An exposed leucine on a beta strand is the landmark of this site on a TIGR02450 family Trp-rich protein from Gammaproteobacteria. The strands around it mix hydrophobic side chains with charged ones, and the binder set against this surface is a nanobody of 117 residues.

Target sequence: MNRIHPKALYGSKWTKTHVEGKERHFMVIDVEFDENQKVTRCLIQAVINHRLFPIDWRELKNQENWIMGWK

Starting nanobody: QLQLVESGGGLVQAGGSLRLSCTASGSAIVMGWFRQGPGKEREFVASIVISRGKTYYVDSVKGRFTISRDNAKNTLYLQMNSLKSEDTAVYYCAAFTRVSGEYHYHWGKGTRVTVSS

Backbone model:
């Protein structure tokens, strides 16, 4: 399981294990929190084409689907 | 719902400049510009994350194009300097929004830029 804390999400770099098209590398470009410090929005951007995807940030913990860093 | 209206396109000599504008009827999380040249697929040009002001550019336009926003007018700009023939394209304003928990991409109808040699 990948170790990632909500406070470290913004700017974090990720590699998708099951690449779709040419979208292998991603970066978290936007994170919003509510008044209870819970994540309410997490957007990742595919590096190759700058496509944006909303993601539940907890999905990044799943090492079957995500590797931390650009690998 | 969200409407994006581009303007500022036209014919310009190589080495010249143009400024594109895009007026949005509502708020967005990320706004940007894409372009589609003759016989090519639509490609990313530049974007700005509204909350943080962070900008991103495709490598081919870095140092020549500047994306900016006037929050009071809800208007996105693309200042294009040192234009080259390969910059000839239809330029589309794009916005990424969230409404009632759902995310949407919105596109303008485009504005044509032609760079002559």
């Amino acid at each position: 399981m990948n170790r990632i804390h909500p406070k470290a999400l913004y700017g974090s770099k990720w590699t998708k294990t099951h690449v779709e098209g040419k979208e292998r590398h991603f970066m978290v470009i936007d994170v919003e929190f509510d008044e209870n410090q819970k994540v309410t929005r997490c957007l990742i951007q595919a590096v190759i084409n700058h496509r944006l995807f909303p993601i539940d940030w907890r999905e990044l913990k799943n090492q079957e689907n995500w590797i931390m860093g650009w690998k | 719902q969200l409407q994006l209206v581009e303007s500022g396109g036209g014919l310009v000599q190589a080495g010249g400049s143009l400024r594109l504008s895009c007026t949005a009827s509502g708020s967005a999380i990320v706004m940007g510009w894409f372009r589609q040249g003759p016989g090519k697929e639509r490609e990313f040009v530049a974007s700005i994350v509204i909350s943080r002001g962070k900008t991103y550019y495709v490598d081919s336009v870095k140092g020549r194009f500047t994306i900016s926003r006037d929050n009071a007018k809800n208007t996105l700009y693309l200042q294009m300097n040192s234009l080259k023939s390969e910059d000839t394209a239809v330029y589309y304003c794009a916005a990424f929004t969230r409404v009632s928990g759902e995310y949407h991409y919105h596109w303008g109808k485009g504005t044509r830029v032609t760079v002559s040699s």

All structures and effects described here are predictions, and none rests on a binding measurement. Residues are numbered sequentially along each chain, without an antibody scheme.

At the start, the binder's Val30, Phe96 and Tyr105 gather around that leucine, target Leu52. Binder Phe44 rests on target His50, while the second binding loop, CDR2, reaches target Tyr10 and Asp30. Each mutant is made from the best design so far, called the reference, and compared with it.

## Mutant 1: positions 29 and 49

Changing isoleucine 29 to alanine and valine 49 to tyrosine gives a far poorer predicted binder. In the reference, binder Ile29 lies against target Arg41, and binder Val49 grazes target Ile29 and Asp30. The mutant cannot be placed reliably on the target. Lost packing at 29 or crowding at 49 could be responsible, and neither change is kept.

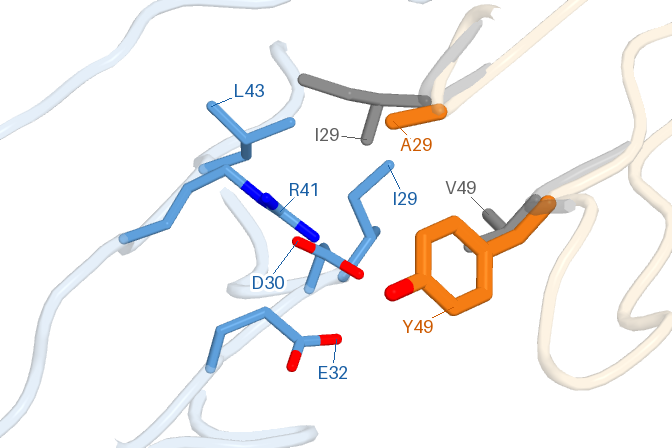
Isoleucine 29 to alanine and valine 49 to tyrosine, laid onto the earlier pose, with old side chains gray, new ones orange, and target residues, including Ile29, Asp30 and Arg41, blue. Here and below, any dashes link polar atoms that lie close in one sampled model; the text follows the consensus of the predictions, so the two can differ.

## Mutant 2: positions 54 and 56

With lysine 54 to threonine and tyrosine 56 to phenylalanine, the design ranks better and becomes the reference. Thr54 forms a hydrogen bond to target Tyr10, which the lysine hardly reaches. Phe56 keeps the contact with target Met27 and adds target Ile29 and His50, while binder Val49 also settles against that isoleucine. A ring without a hydroxyl may suit this largely nonpolar patch, though this mutant alone cannot divide the credit.

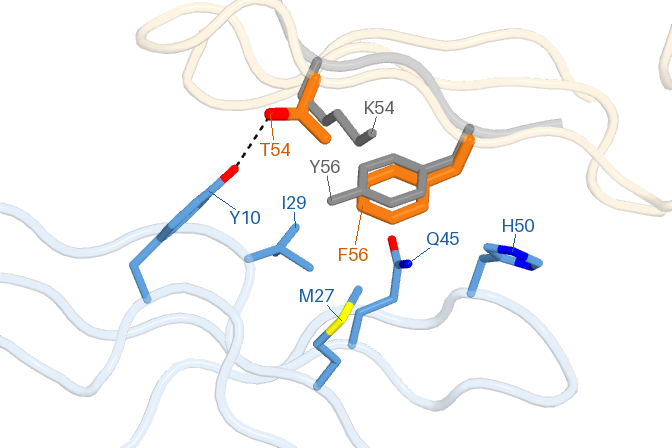
Lysine 54 to threonine and tyrosine 56 to phenylalanine, with target Tyr10, Met27, Ile29 and His50.

## Mutant 3: position 96

The predicted effect of phenylalanine 96 to tyrosine is positive, and the change is carried forward. Either ring, at the base of CDR3, lies on target Leu43 and Leu52. Elsewhere, binder Ile29 gains contact with target Asp30, and binder Tyr105 eases off target Leu52. The added hydroxyl has no evident partner, so the contacts do not readily explain the gain.

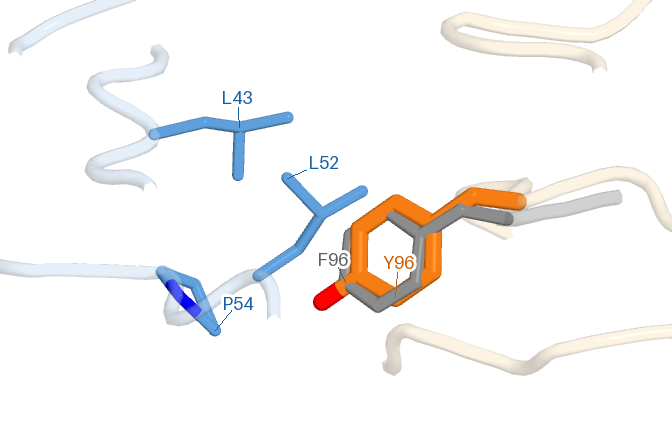
Phenylalanine 96 to tyrosine, beside target Leu43, Leu52 and Pro54.

## Mutant 4: position 30

Valine 30 to phenylalanine ranks far worse. The valine, in CDR1, sits directly against target Leu52, and with the ring in its place no dependable binding pose emerges. The likely reading is that this space, shared with binder Tyr96, has room for a compact side chain and little more.

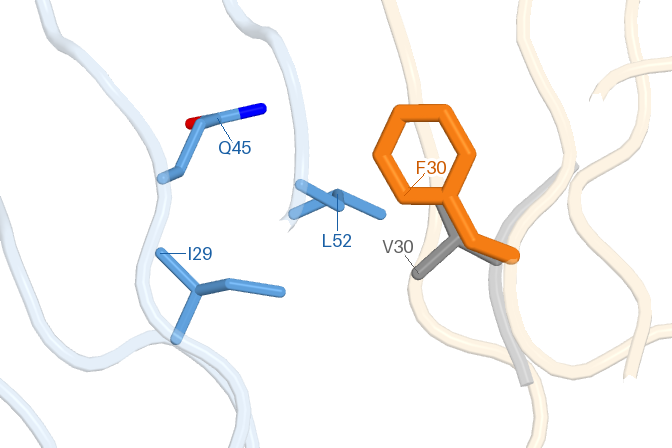
Valine 30 to phenylalanine, near target Ile29, Gln45 and Leu52.

## Mutant 5: positions 52 and 96

Arginine 52 to methionine, together with tyrosine 96 to glutamine, has a strongly negative predicted effect. In the reference, Arg52 leans on target Tyr10 and Tyr96 covers target Leu43 and Leu52. The mutant's placement is uncertain. A flexible polar amide is plausibly a poor cover for leucines, but the loss of the arginine may matter too.

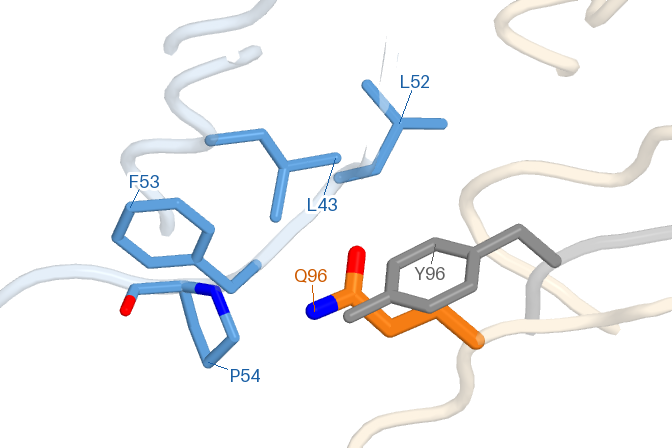
Tyrosine 96 to glutamine, with target Leu43, Leu52, Phe53 and Pro54.

## Mutant 6: positions 96 and 103

The mutant carrying tyrosine 96 to methionine and tyrosine 103 to aspartate is a much poorer predicted binder. Between them, the original rings cover target Arg41, Leu43, Leu52 and Pro54, and without them the model finds no convincing complex. Aspartate might seem a natural partner for the arginine, but it gives up a broad surface and would bring charge near nonpolar residues. Either change could cause the loss.

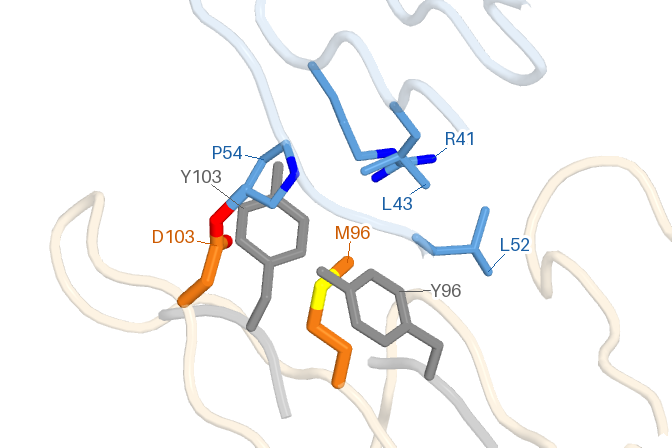
Tyrosine 96 to methionine and tyrosine 103 to aspartate, with target Arg41, Leu43, Leu52 and Pro54.

## Mutant 7: position 105

Changing tyrosine 105 to histidine makes the design rank far worse. Both side chains only skim target Leu52, and the visible loss lies elsewhere, between binder Phe56 and target Gln45. These contacts do not account for so large a drop. The tyrosine may help support the shape of CDR3.

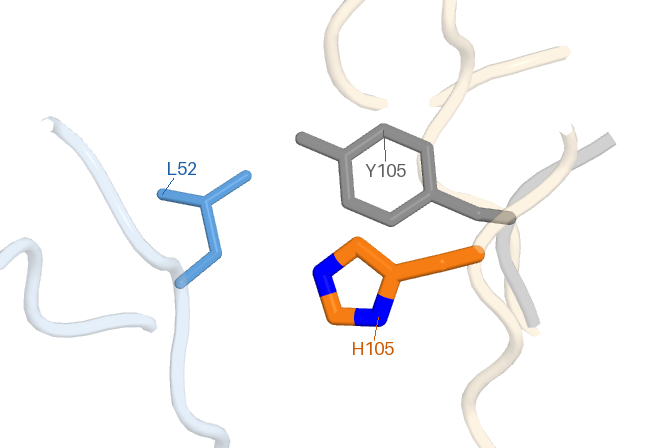
Tyrosine 105 to histidine, next to target Leu52.

## Mutant 8: position 56

Returning phenylalanine 56 to tyrosine has a large negative predicted effect. In the current reference, the ring contacts target Met27, Ile29, Gln45 and His50, whereas tyrosine keeps only Met27 and Ile29. Its hydroxyl makes no hydrogen bond to the target and may be costly to accommodate. Because Thr54 is still present, this comparison isolates the value of phenylalanine.

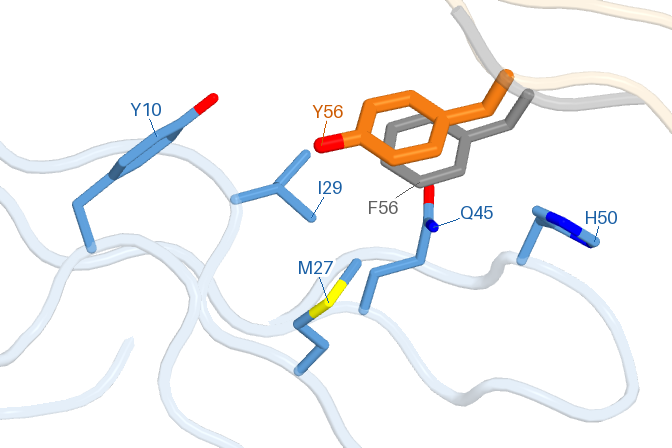
Phenylalanine 56 to tyrosine, among target Met27, Ile29, Gln45 and His50.

## Mutant 9: position 56

Phenylalanine 56 to asparagine yields a far poorer predicted binder. The short amide makes only glancing contact with target Tyr10, Met27 and Ile29. Hydrogen bonds appear elsewhere, from binder Ser51 to target Glu32 and from binder Tyr105 to the backbone of target Leu52, but they apparently cannot replace the ring's hydrophobic packing.

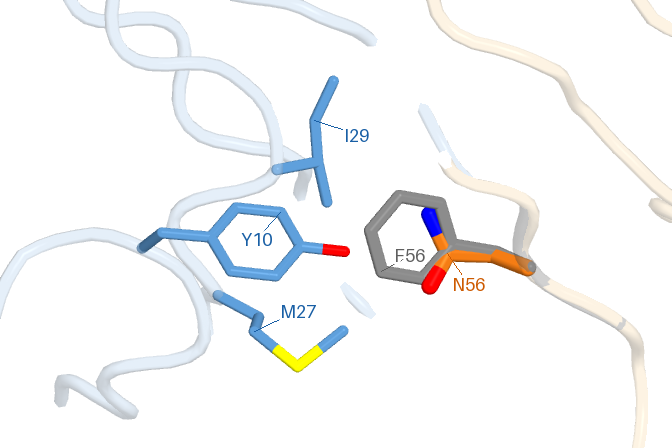
Phenylalanine 56 to asparagine, with the old binder laid onto the new pose near target Tyr10, Met27 and Ile29.

## Mutant 10: position 49

For valine 49 to threonine, the predicted effect is about neutral, and the reference keeps valine. Threonine has the same branched shape, with a hydroxyl replacing a methyl group. It touches target Ile29 more lightly, and binder Phe56 loses contact with target His50. The similar shape may be why the added polarity is tolerated.

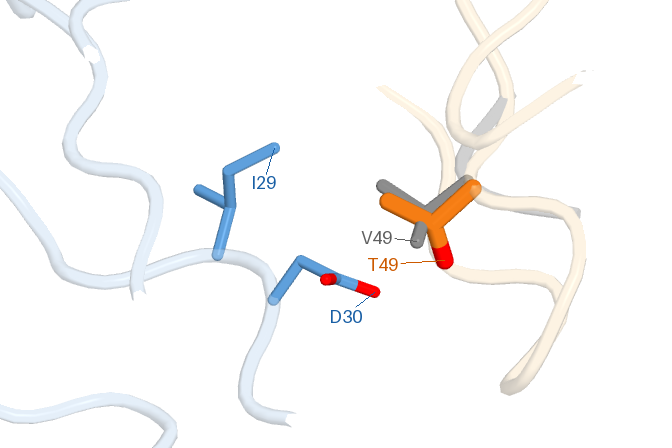
Valine 49 to threonine, beside target Ile29 and Asp30.

## Mutant 11: position 49

The design ranks worse on changing valine 49 to asparagine. Packing against target Ile29 gives way to hydrogen bonds with that residue's backbone and with target Asp30. Binder Ile29 and Phe56 each lose some packing as well. A polar group must shed water to bond across an interface, so the new bonds may return less than a compact, branched side chain provides.

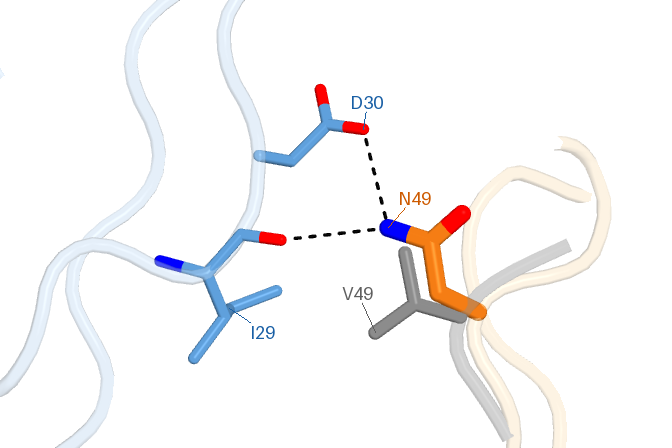
Valine 49 to asparagine, with target Ile29 and Asp30.

## Mutant 12: position 29

Isoleucine 29 to tryptophan produces a better predicted binder, which becomes the reference. The isoleucine touches target Asp30 and Arg41. The indole spreads across target Arg41, Cys42, Leu43 and Pro54 and forms a hydrogen bond to Asp30, so its broad face and polar NH seem well matched to this mixed surface.

The neighbors adjust too. Binder Arg52 gains a salt bridge to target Asp30, while binder Tyr96 leaves target Leu43, binder Phe56 leaves target His50, and binder Arg98 loses its bond to the backbone of target Thr40.

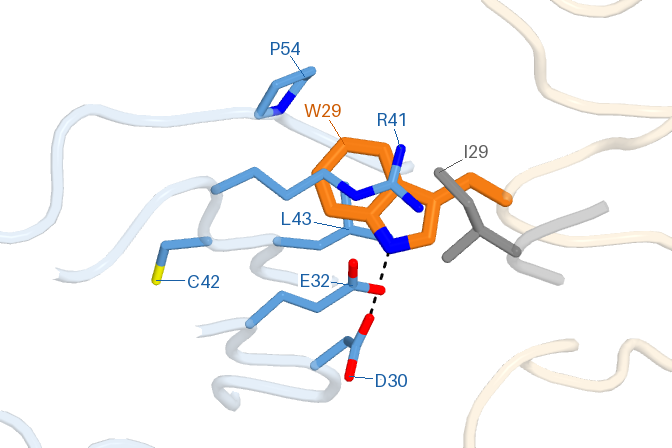
Isoleucine 29 to tryptophan, with target Asp30, Arg41, Cys42, Leu43 and Pro54.

## Mutant 13: position 103

The predicted effect of tyrosine 103 to arginine is negative. Tyr103 now hydrogen-bonds to target Arg41 and rests on Pro54, whereas the new arginine merely brushes the proline. Binder Arg98 gains a salt bridge to target Glu32 but also comes close to the like charge of target Arg41. Losing the ring and gathering positive charge in this area probably both count against the mutant.

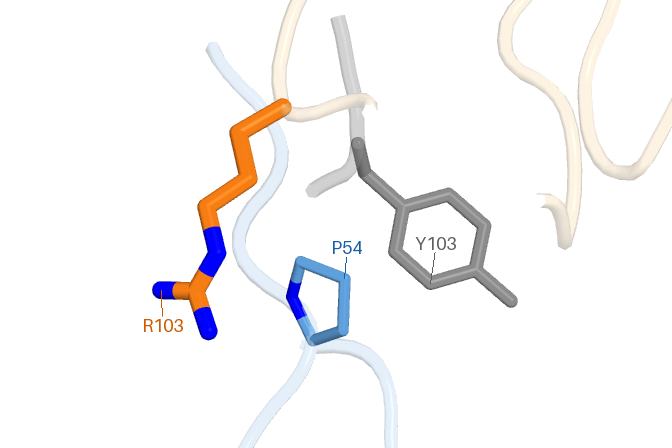
Tyrosine 103 to arginine near target Pro54, with the old binder laid onto the new pose.

## Mutant 14: positions 51 and 96

Combining serine 51 to methionine with tyrosine 96 to leucine ranks far worse. Ser51 hydrogen-bonds to target Asp30 and Glu32, and methionine loses those bonds. Leu96 still lies on target Leu52 and Pro54 and adds Leu43, but binder Val49, Arg52 and Phe56 all lose packing. This suggests a disturbance around CDR2, although the two changes cannot be separated.

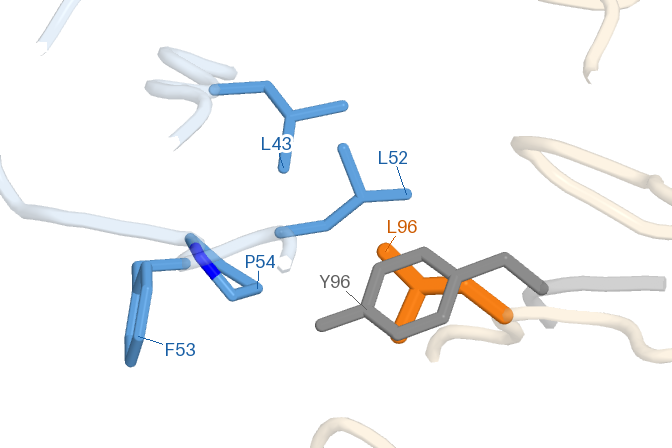
Tyrosine 96 to leucine, with target Leu43, Leu52, Phe53 and Pro54.

## Mutant 15: positions 56 and 103

Phenylalanine 56 to leucine plus tyrosine 103 to arginine makes a much poorer predicted binder. Leu56 contacts target His50 in place of Met27 and Ile29, and Arg103 finds no lasting partner. The drop exceeds that for Arg103 alone, which suggests that hydrophobicity at 56 is insufficient without the ring's reach and flat shape.

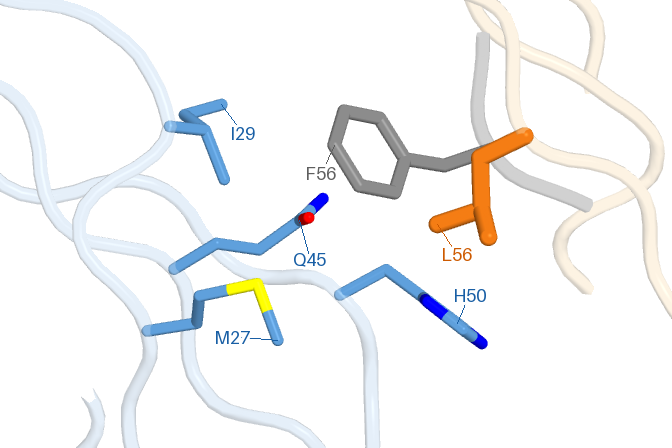
Phenylalanine 56 to leucine, among target Met27, Ile29, Gln45 and His50.

## Mutant 16: positions 52 and 96

With arginine 52 to histidine and tyrosine 96 to arginine, the predicted effect is strongly negative. Binder Arg52 lies against target Tyr10, pairs with Asp30 and bonds to the backbone of Val31, a span the shorter histidine is unlikely to match. Arginine at 96 would put charge onto target Leu52 and Pro54. Both explanations are tentative, since the mutant has no trustworthy pose.

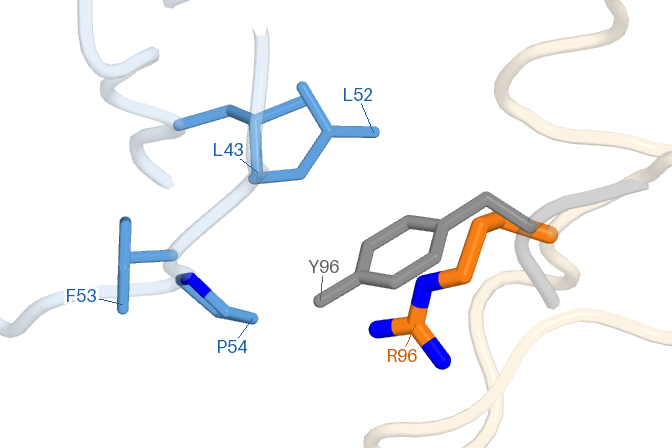
Tyrosine 96 to arginine, laid onto the earlier pose beside target Leu43, Leu52 and Pro54.

## Mutant 17: position 96

On its own, tyrosine 96 to alanine ranks far worse. The ring's packing against target Leu52 and Pro54 disappears, and the nanobody adopts a different pose, with Ala96 only faintly touching target Gln45, His50 and Leu52. This single change supports the idea that a large side chain here helps set the binder's orientation.

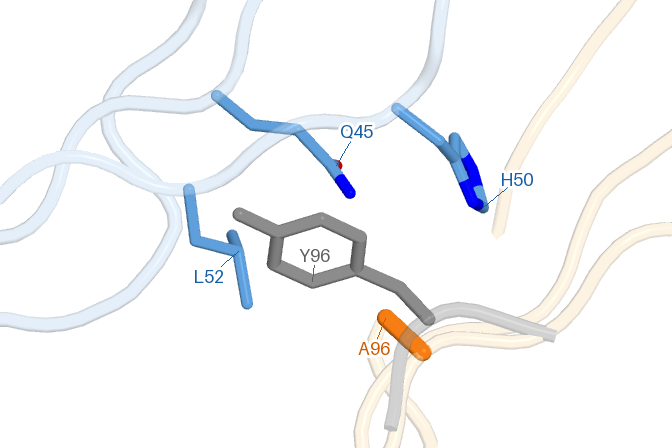
Tyrosine 96 to alanine, with the old binder laid onto the new pose near target Gln45, His50 and Leu52.

## Mutant 18: position 54

Reverting threonine 54 to lysine leaves the ranking essentially unchanged, and threonine stays. The hydrogen bond to target Tyr10 is lost, while binder Tyr96 gains one to the backbone of target Leu52. Read alongside mutant 8, this points to Phe56 as the main source of the gain in mutant 2.

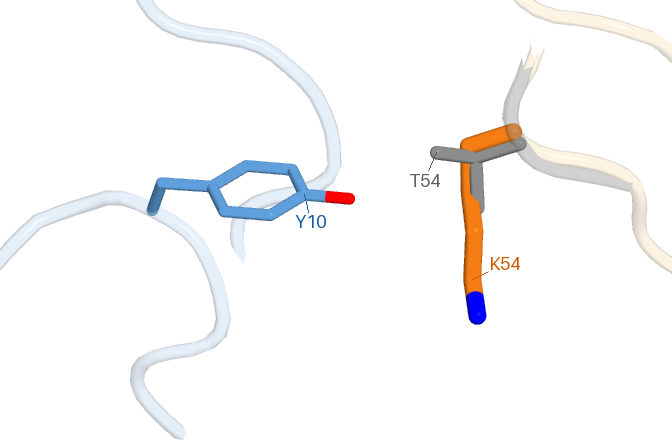
Threonine 54 to lysine, next to target Tyr10.

## The final design

The best design overall is mutant 12, which ranks far better than the start and has a confidently predicted interface. It carries isoleucine 29 to tryptophan, lysine 54 to threonine, tyrosine 56 to phenylalanine and phenylalanine 96 to tyrosine.

Final nanobody: QLQLVESGGGLVQAGGSLRLSCTASGSAWVMGWFRQGPGKEREFVASIVISRGTTFYVDSVKGRFTISRDNAKNTLYLQMNSLKSEDTAVYYCAAYTRVSGEYHYHWGKGTRVTVSS

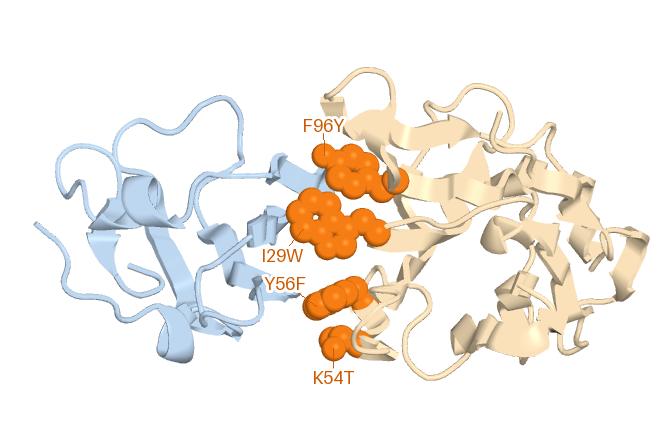
The whole final complex, with the target pale blue, the binder pale orange and the side chains that differ from the start as orange spheres.

## What this target wants

The predictions favor aromatic side chains fitted to the nonpolar patches on the target's strands. Binder position 29 does best with tryptophan, covering target Arg41, Leu43 and Pro54 while bonding to Asp30. Position 56 favors phenylalanine against target Met27 and Ile29, and position 96 favors tyrosine over target Leu52 and Pro54. Binder Tyr103 and Tyr105 are worth keeping beside that second patch.

Among the rings, the predictions favor compact residues: valine at 30, and valine or threonine at 49. Binder Ser51 and Arg52 supply polar partners for the acidic patch of target Asp30 and Glu32, though neither is tested alone. Position 54 accepts threonine or lysine.

The changes to avoid, by these predictions, are a bulky ring at 30, a hydroxyl or small amide at 56, loss of the ring at 96, arginine at 103 and histidine at 105. Extra hydrogen bonds are also a poor trade when they cost packing, as with asparagine at 49 or 56.